# Fitting a nanobody to an Smr domain

How can a binder cover a tryptophan and a run of leucines when aspartates and glutamates lie right beside them? Burying nonpolar surface is generally favorable, but stripping water from a charge is costly. This site on an Smr domain-containing protein from the Bacteroidota/Chlorobiota group poses both problems across a loop, a helix and a strand.

Target sequence: MLRRPTLTDDGRAVTLDLHGARIAEAEHLARRAAQEASGAGRSTLRIVHGASTTDWDGGNRTVKTALLDLLDSGALDAWVASEHLTEGAMLLGLSASGAPDRRRLTIGDL

Starting nanobody (VHH): DVQLVESGGGLVQPGGSLRLSCAASGFTSSIEIMGWFRQAPGKEREFIGAILGGSGLTYYEVSEKGRFTISRDNSKNTLYLQMNSLRPEDTAVYYCAAMILYSDGSYKVYWGQGTLVTVSS

The predicted pose of the binder on its target:
Amino acid sequence: MLRRPTLTDDGRAVTLDLHGARIAEAEHLARRAAQEASGAGRSTLRIVHGASTTDWDGGNRTVKTALLDLLDSGALDAWVASEHLTEGAMLLGLSASGAPDRRRLTIGDL
Amino acid sequence: DVQLVESGGGLVQPGGSLRLSCAASGFTSSIEIMGWFRQAPGKEREFIGAILGGSGLTYYEVSEKGRFTISRDNSKNTLYLQMNSLRPEDTAVYYCAAMILYSDGSYKVYWGQGTLVTVSS
């Protein structure tokens, strides 16, 4: 059974769960989620990528390492004002402007 | 070849502090992530935390209680682990590691030889 990415939006905070995403998909969804959540006036975006047990074994990149590199490169800076990283997730404070959009975001919006 | 050398280990009493260093050399590419691990006798190697090479953002293993701080010297390829409020269960060999990403999408992880930290009265 394959996991698929999900997004939840409570009107203030957005959570993007990237378990099951391929690297290119995860990078795309992370960019889009930051852009859309910021544009919808949300305060935070939490991106869940999991704590890979094989990150430090070497080999091919994982979703986690790709997302850390995406963040470290500044690619999300237009929408992200602050960062708090954990082993399995990144909590991003958004540079939102204007009033929060009452419509809740869904994974389909990305 | 990339070489990592840890130092600063030793004997310290409970409640004490210790700063470990990891000197990195031999790089031909930027280090993407550096990290600290430890291995106590009879236990599996345990992740402590890591620091990103560009931004300097850090992240720590979930059970870490805020006693350890990872930092990096911007003018040197030196990684630090500041350990405070040490307890006997922190006794372990401490290792640093570096993750280097290559343009073909592969990455390599390099390990140091370790430095022993003993916390005992």

All structures and outcomes here come from a structure prediction model rather than from measurement, and real binding may differ. Numbering runs sequentially along each chain and follows no antibody scheme. Every mutation is made in the binder, on the best design so far, called the incumbent.

## CDR3 beside the target's tryptophan

What does A98->Y do at the base of CDR3?

It is expected to make little difference, and the starting design remains the incumbent. Alanine only grazes target W56, and the much larger tyrosine does no more. An aromatic ring could in principle stack against tryptophan, but this position apparently does not aim its side chain at the target.

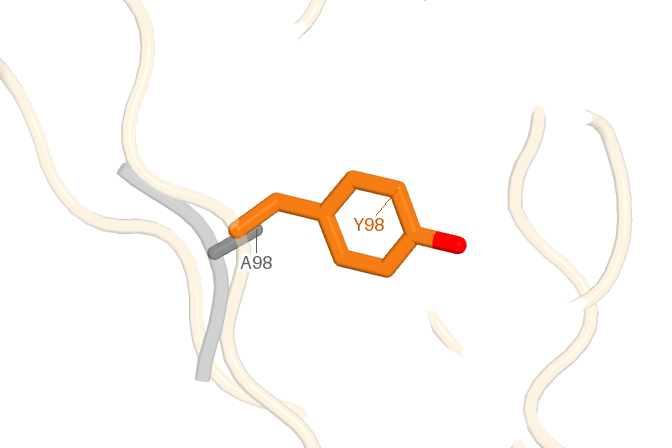
A98->Y, with the old side chain in gray and the new one in orange; target residues, blue in close-ups, are too distant to appear here. Each close-up shows one of several predicted models, with close polar atoms joined by dashes; the description keeps to bonds found in a majority of the models.

One residue along, how does M99->K fare?

This mutation is expected to hurt. In the incumbent, M99 rests against target D55, W56 and T65, whereas the variant has no reliably predicted placement. Lysine is similar in length and might seem a partner for D55, but the cost of partly burying its charge beside the tryptophan probably outweighs any attraction.

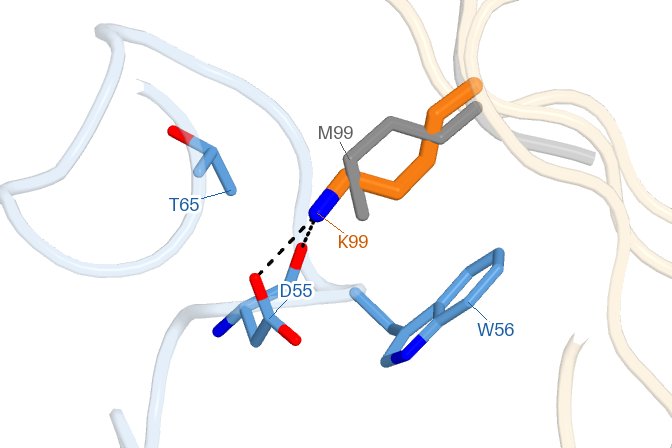
M99->K, shown with target D55, W56 and T65.

What happens if the same side chain is shortened by M99->A?

The design is expected to be badly hurt, so methionine stays. The model cannot settle on a complex for this variant either. A methyl group cannot span the distance that methionine covers toward target D55, W56 and T65, which suggests that the position needs reach as well as nonpolar character.

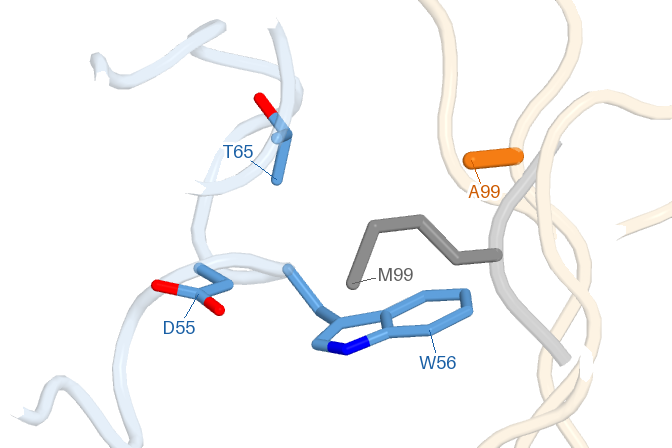
M99->A, shown with target D55, W56 and T65.

## CDR2 and CDR1 across the helix, strand and loop

What follows from placing a long, positive side chain in CDR2 with G53->R?

No appreciable change is expected, and the mutation is not kept. Like glycine, arginine merely brushes target D72, while binder M99 loses its contact with target T65. An opposite charge nearby does not guarantee a salt bridge, and none appears here.

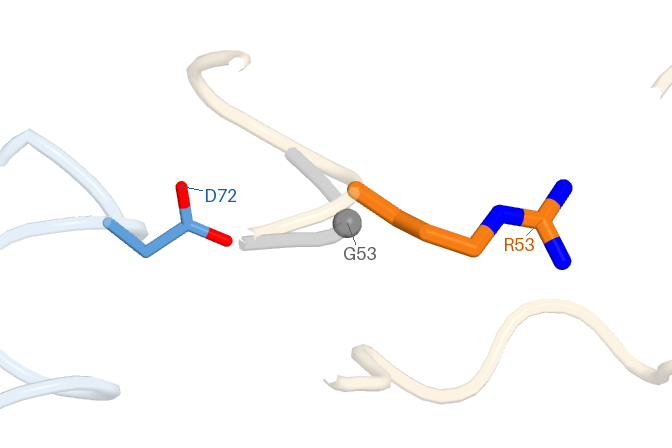
G53->R, shown with target D72.

How does arginine fare farther along CDR2, in L57->R?

Here it is expected to hurt. Binder L57 lies across target L71 on the helix and E83 and L85 on the strand, but the variant's position is too uncertain to assign contacts. Although arginine could pair with the glutamate, a compact hydrocarbon side chain is probably the better match for the flanking leucines.

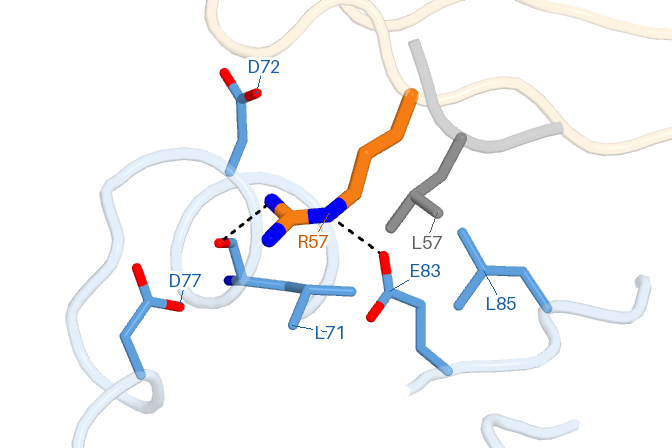
L57->R, shown with target L71, D72, D77, E83 and L85.

At the end of CDR1, what is the effect of G35->P?

Proline is expected to hurt severely. The glycine has only marginal contact with target W56, so lost contacts do not explain why the variant yields no dependable complex. Proline restricts the backbone and removes an amide hydrogen, and it may distort the strand that supports binder I33 and F37, both of which lie against W56.

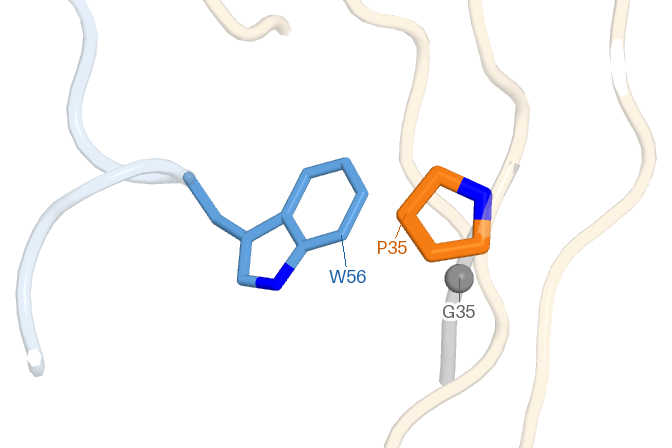
G35->P, shown with target W56.

Does exchanging one isomer for another, I33->L in CDR1, matter?

The expected effect is neutral, and isoleucine is retained. Leucine preserves the packing against target W56 and also reaches target L68. Either branched hydrocarbon seems to serve here, and an added contact need not mean a better design.

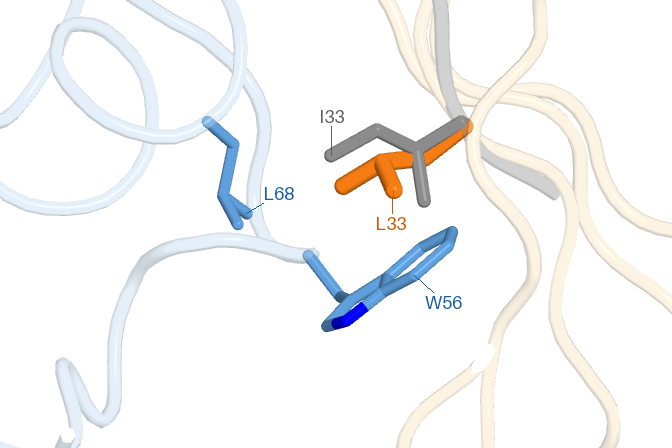
I33->L, shown with target W56 and L68.

Back in CDR2, what does L52->R do?

It is expected to hurt a great deal. The incumbent's leucine sits on the target helix against L68 and D72, while the arginine variant cannot be placed with confidence. The aspartate might seem to invite a positive charge, but arginine is also longer and more polar, and it probably fits poorly in the space beside L68.

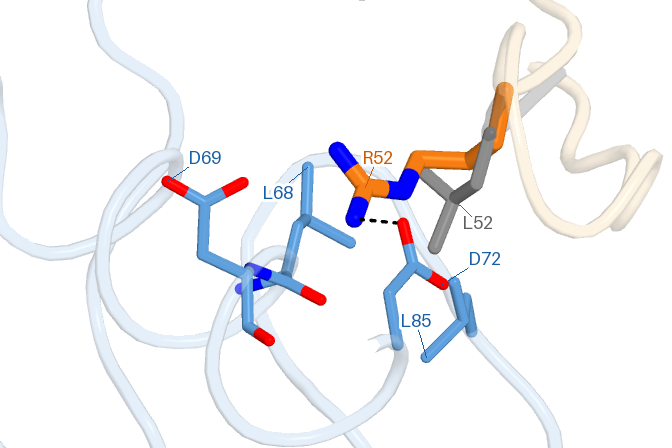
L52->R, shown with target L68, D69, D72 and L85.

## CDR3 along the target loop

How does the design respond to V109->Q, late in CDR3?

This mutation is expected to hurt substantially. Valine belongs to the nonpolar lining around target W56, together with binder I33, F37, F47, A97 and M99. No trustworthy arrangement emerges for glutamine. A plausible reason is that its amide needs hydrogen-bond partners that this lining does not readily supply.

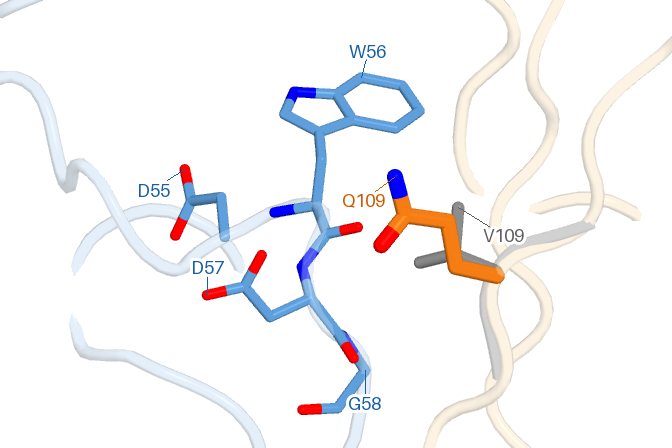
V109->Q laid onto the earlier design's pose, shown with target D55, W56, D57 and G58.

What comes of putting a ring into CDR3 with L101->F?

The ring is expected to help, and this variant becomes the incumbent. Leucine leans on target R61, and phenylalanine keeps that contact while extending to D69 on the helix. Its broad, flat face can lie along an arginine and cover more surface, which may account for the gain. Binder M99 loses its contact with target T65, so that contact appears dispensable.

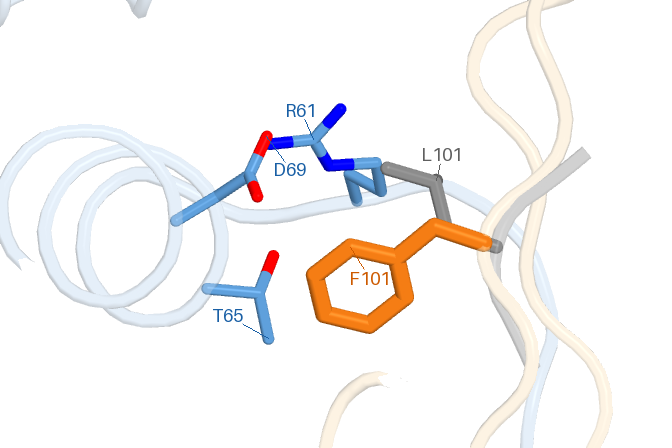
L101->F, shown with target R61, T65 and D69.

## CDR2 between strand and helix

With F101 carried forward, what does Y59->L do in CDR2?

Leucine is expected to hurt greatly. The tyrosine stretches across target L68, L85, T86 and E87, linking the helix to the strand and the loop beyond it. Without it, the model finds no convincing way to seat the binder. Leucine is hydrophobic, but it presumably lacks the length and flatness needed to cover this patch.

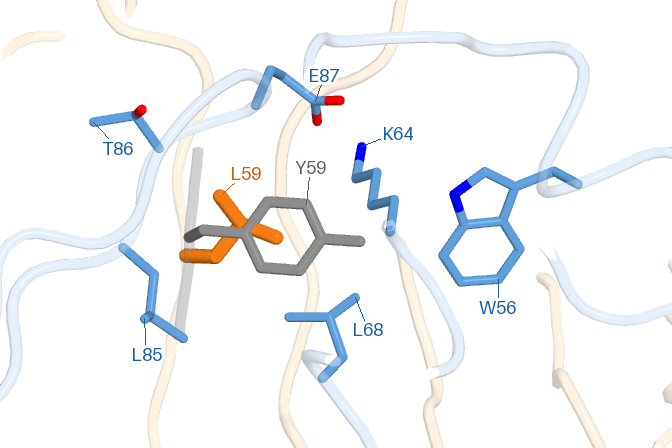
Y59->L, shown with target W56, K64, L68, L85, T86 and E87.

What about adding a positive side chain to the CDR2 turn with G54->K?

This change is expected to help, and K54 joins F101 in the incumbent. The backbone hydrogen bond to target D72 survives, and the new side chain now lies against that aspartate. Neighboring binder G53 also gains a backbone hydrogen bond to D72. The benefit may come from a better-seated turn and a positive charge near an acidic surface, although no salt bridge is predicted.

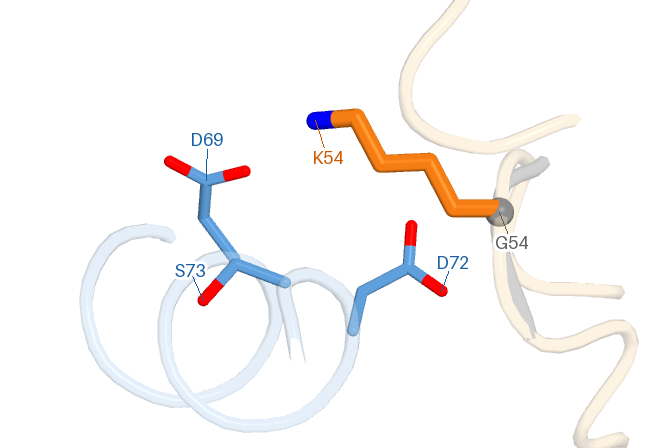
G54->K, shown with target D69, D72 and S73.

On this incumbent, how does the aromatic mutation L52->Y turn out?

It is expected to hurt sharply. Leucine now nestles among target L68, D72 and L85, while the tyrosine variant gives no reliable binding geometry. Arginine and tyrosine differ in charge, but both are larger than leucine and have polar ends. Their shared result suggests a snug space suited to a medium-sized nonpolar side chain.

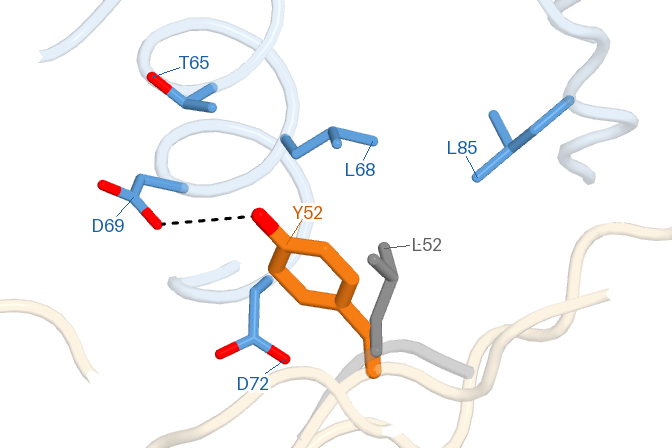
L52->Y, shown with target T65, L68, D69, D72 and L85.

## From the tryptophan to the helix's acidic face

What happens in CDR3 with M99->V, which keeps the side chain nonpolar?

Valine is expected to hurt heavily and is not adopted. It still touches target W56, as methionine does, but binder I33 loses the contact with target L68 that it has in the incumbent. That loss alone hardly explains so large an effect. Together with the lysine and alanine variants, the result suggests that the position needs a long, flexible, uncharged side chain.

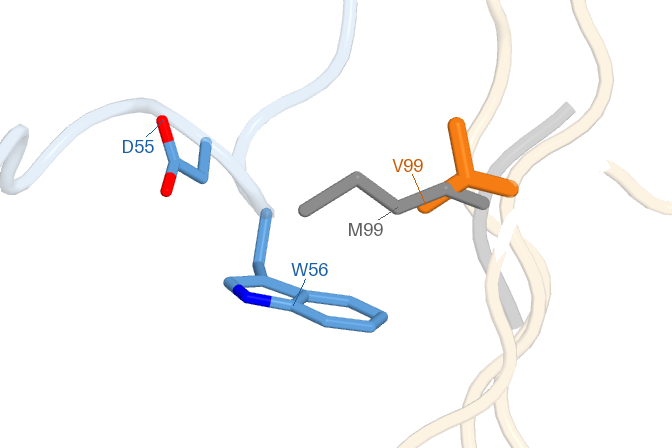
M99->V, shown with target D55 and W56.

What is the consequence of G53->I, next to the lysine in CDR2?

The mutation is expected to hurt badly. Glycine's backbone hydrogen bond to target D72 disappears, and isoleucine only skims that residue. Binder E32 also ends up near D72, bringing negative charges together. Arginine is tolerated here in the starting design, so size alone is an unlikely explanation. Branching next to the backbone may strain the turn, or the position may matter more now that it has a hydrogen bond to lose.

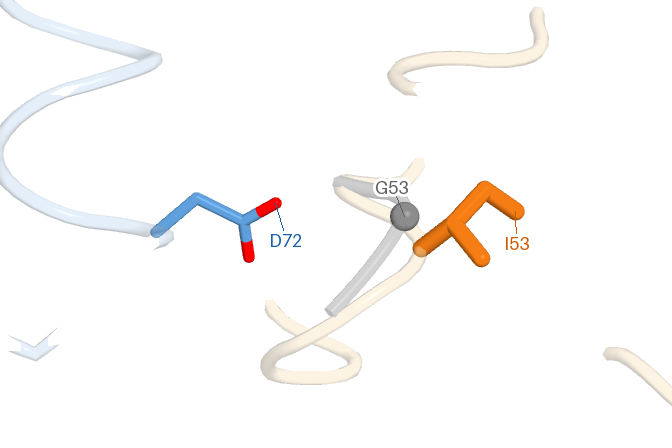
G53->I, shown with target D72.

In CDR1, what does trading an acid for an amide through E32->N do?

Asparagine is expected to help, making this variant the incumbent. The glutamate holds a negative charge close to target D69, whereas asparagine is neutral and makes only glancing contact with D69 and D72. Since no substantial new contact forms, relief of charge repulsion is the likeliest explanation.

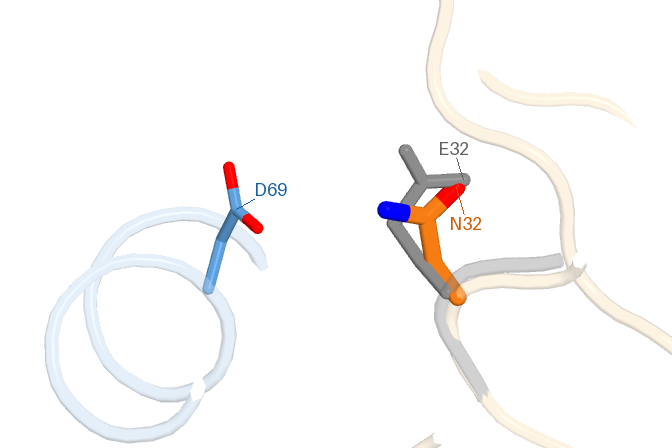
E32->N, shown with target D69.

## The whole interface

The best design of the series carries E32->N + G54->K + L101->F. Together these mutations are expected to help greatly relative to the start, and the interface is predicted with confidence.

Its sequence: DVQLVESGGGLVQPGGSLRLSCAASGFTSSINIMGWFRQAPGKEREFIGAILGKSGLTYYEVSEKGRFTISRDNSKNTLYLQMNSLRPEDTAVYYCAAMIFYSDGSYKVYWGQGTLVTVSS

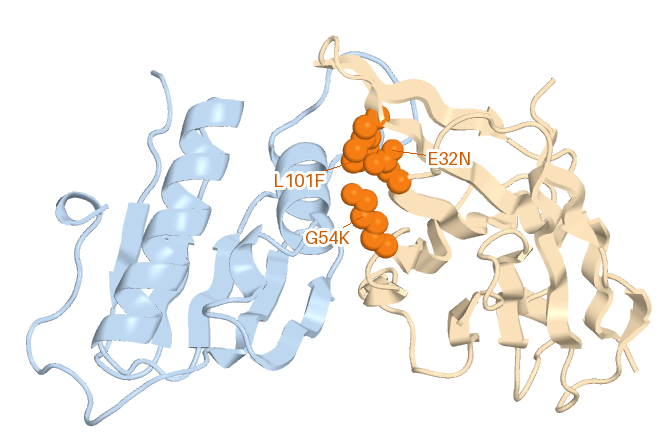
The whole final complex, with the target in pale blue, the binder in pale orange and the side chains from E32->N + G54->K + L101->F as orange spheres.

Around target W56, the predictions favor a nonpolar enclosure, formed by binder I33, F37, F47, A50, A97, M99 and V109. Position 33 accepts leucine as well as isoleucine. Position 99 prefers methionine to the shorter or charged residues tried, and position 109 prefers valine to polar glutamine.

Along the rest of the target loop, they favor an aromatic ring at binder position 101, which in the best design covers target R61, T65 and D69. Binder G105 and Y107 hydrogen-bond to the loop's backbone, though no variant tests their importance.

Over the helix and strand, the favored residues are leucines at binder positions 52 and 57 and a broad tyrosine at 59. Target D72 is held by the backbone of binder G53, K54 and S55 and by the serine's hydroxyl. This acidic face is best matched by lysine at 54 and a neutral residue at 32.

The predictions argue against proline at binder position 35, isoleucine at 53, bulkier residues at 52 and an acid at 32. They also disfavor positive charges at the packed positions 52, 57 and 99, even though each has a target acid beside it.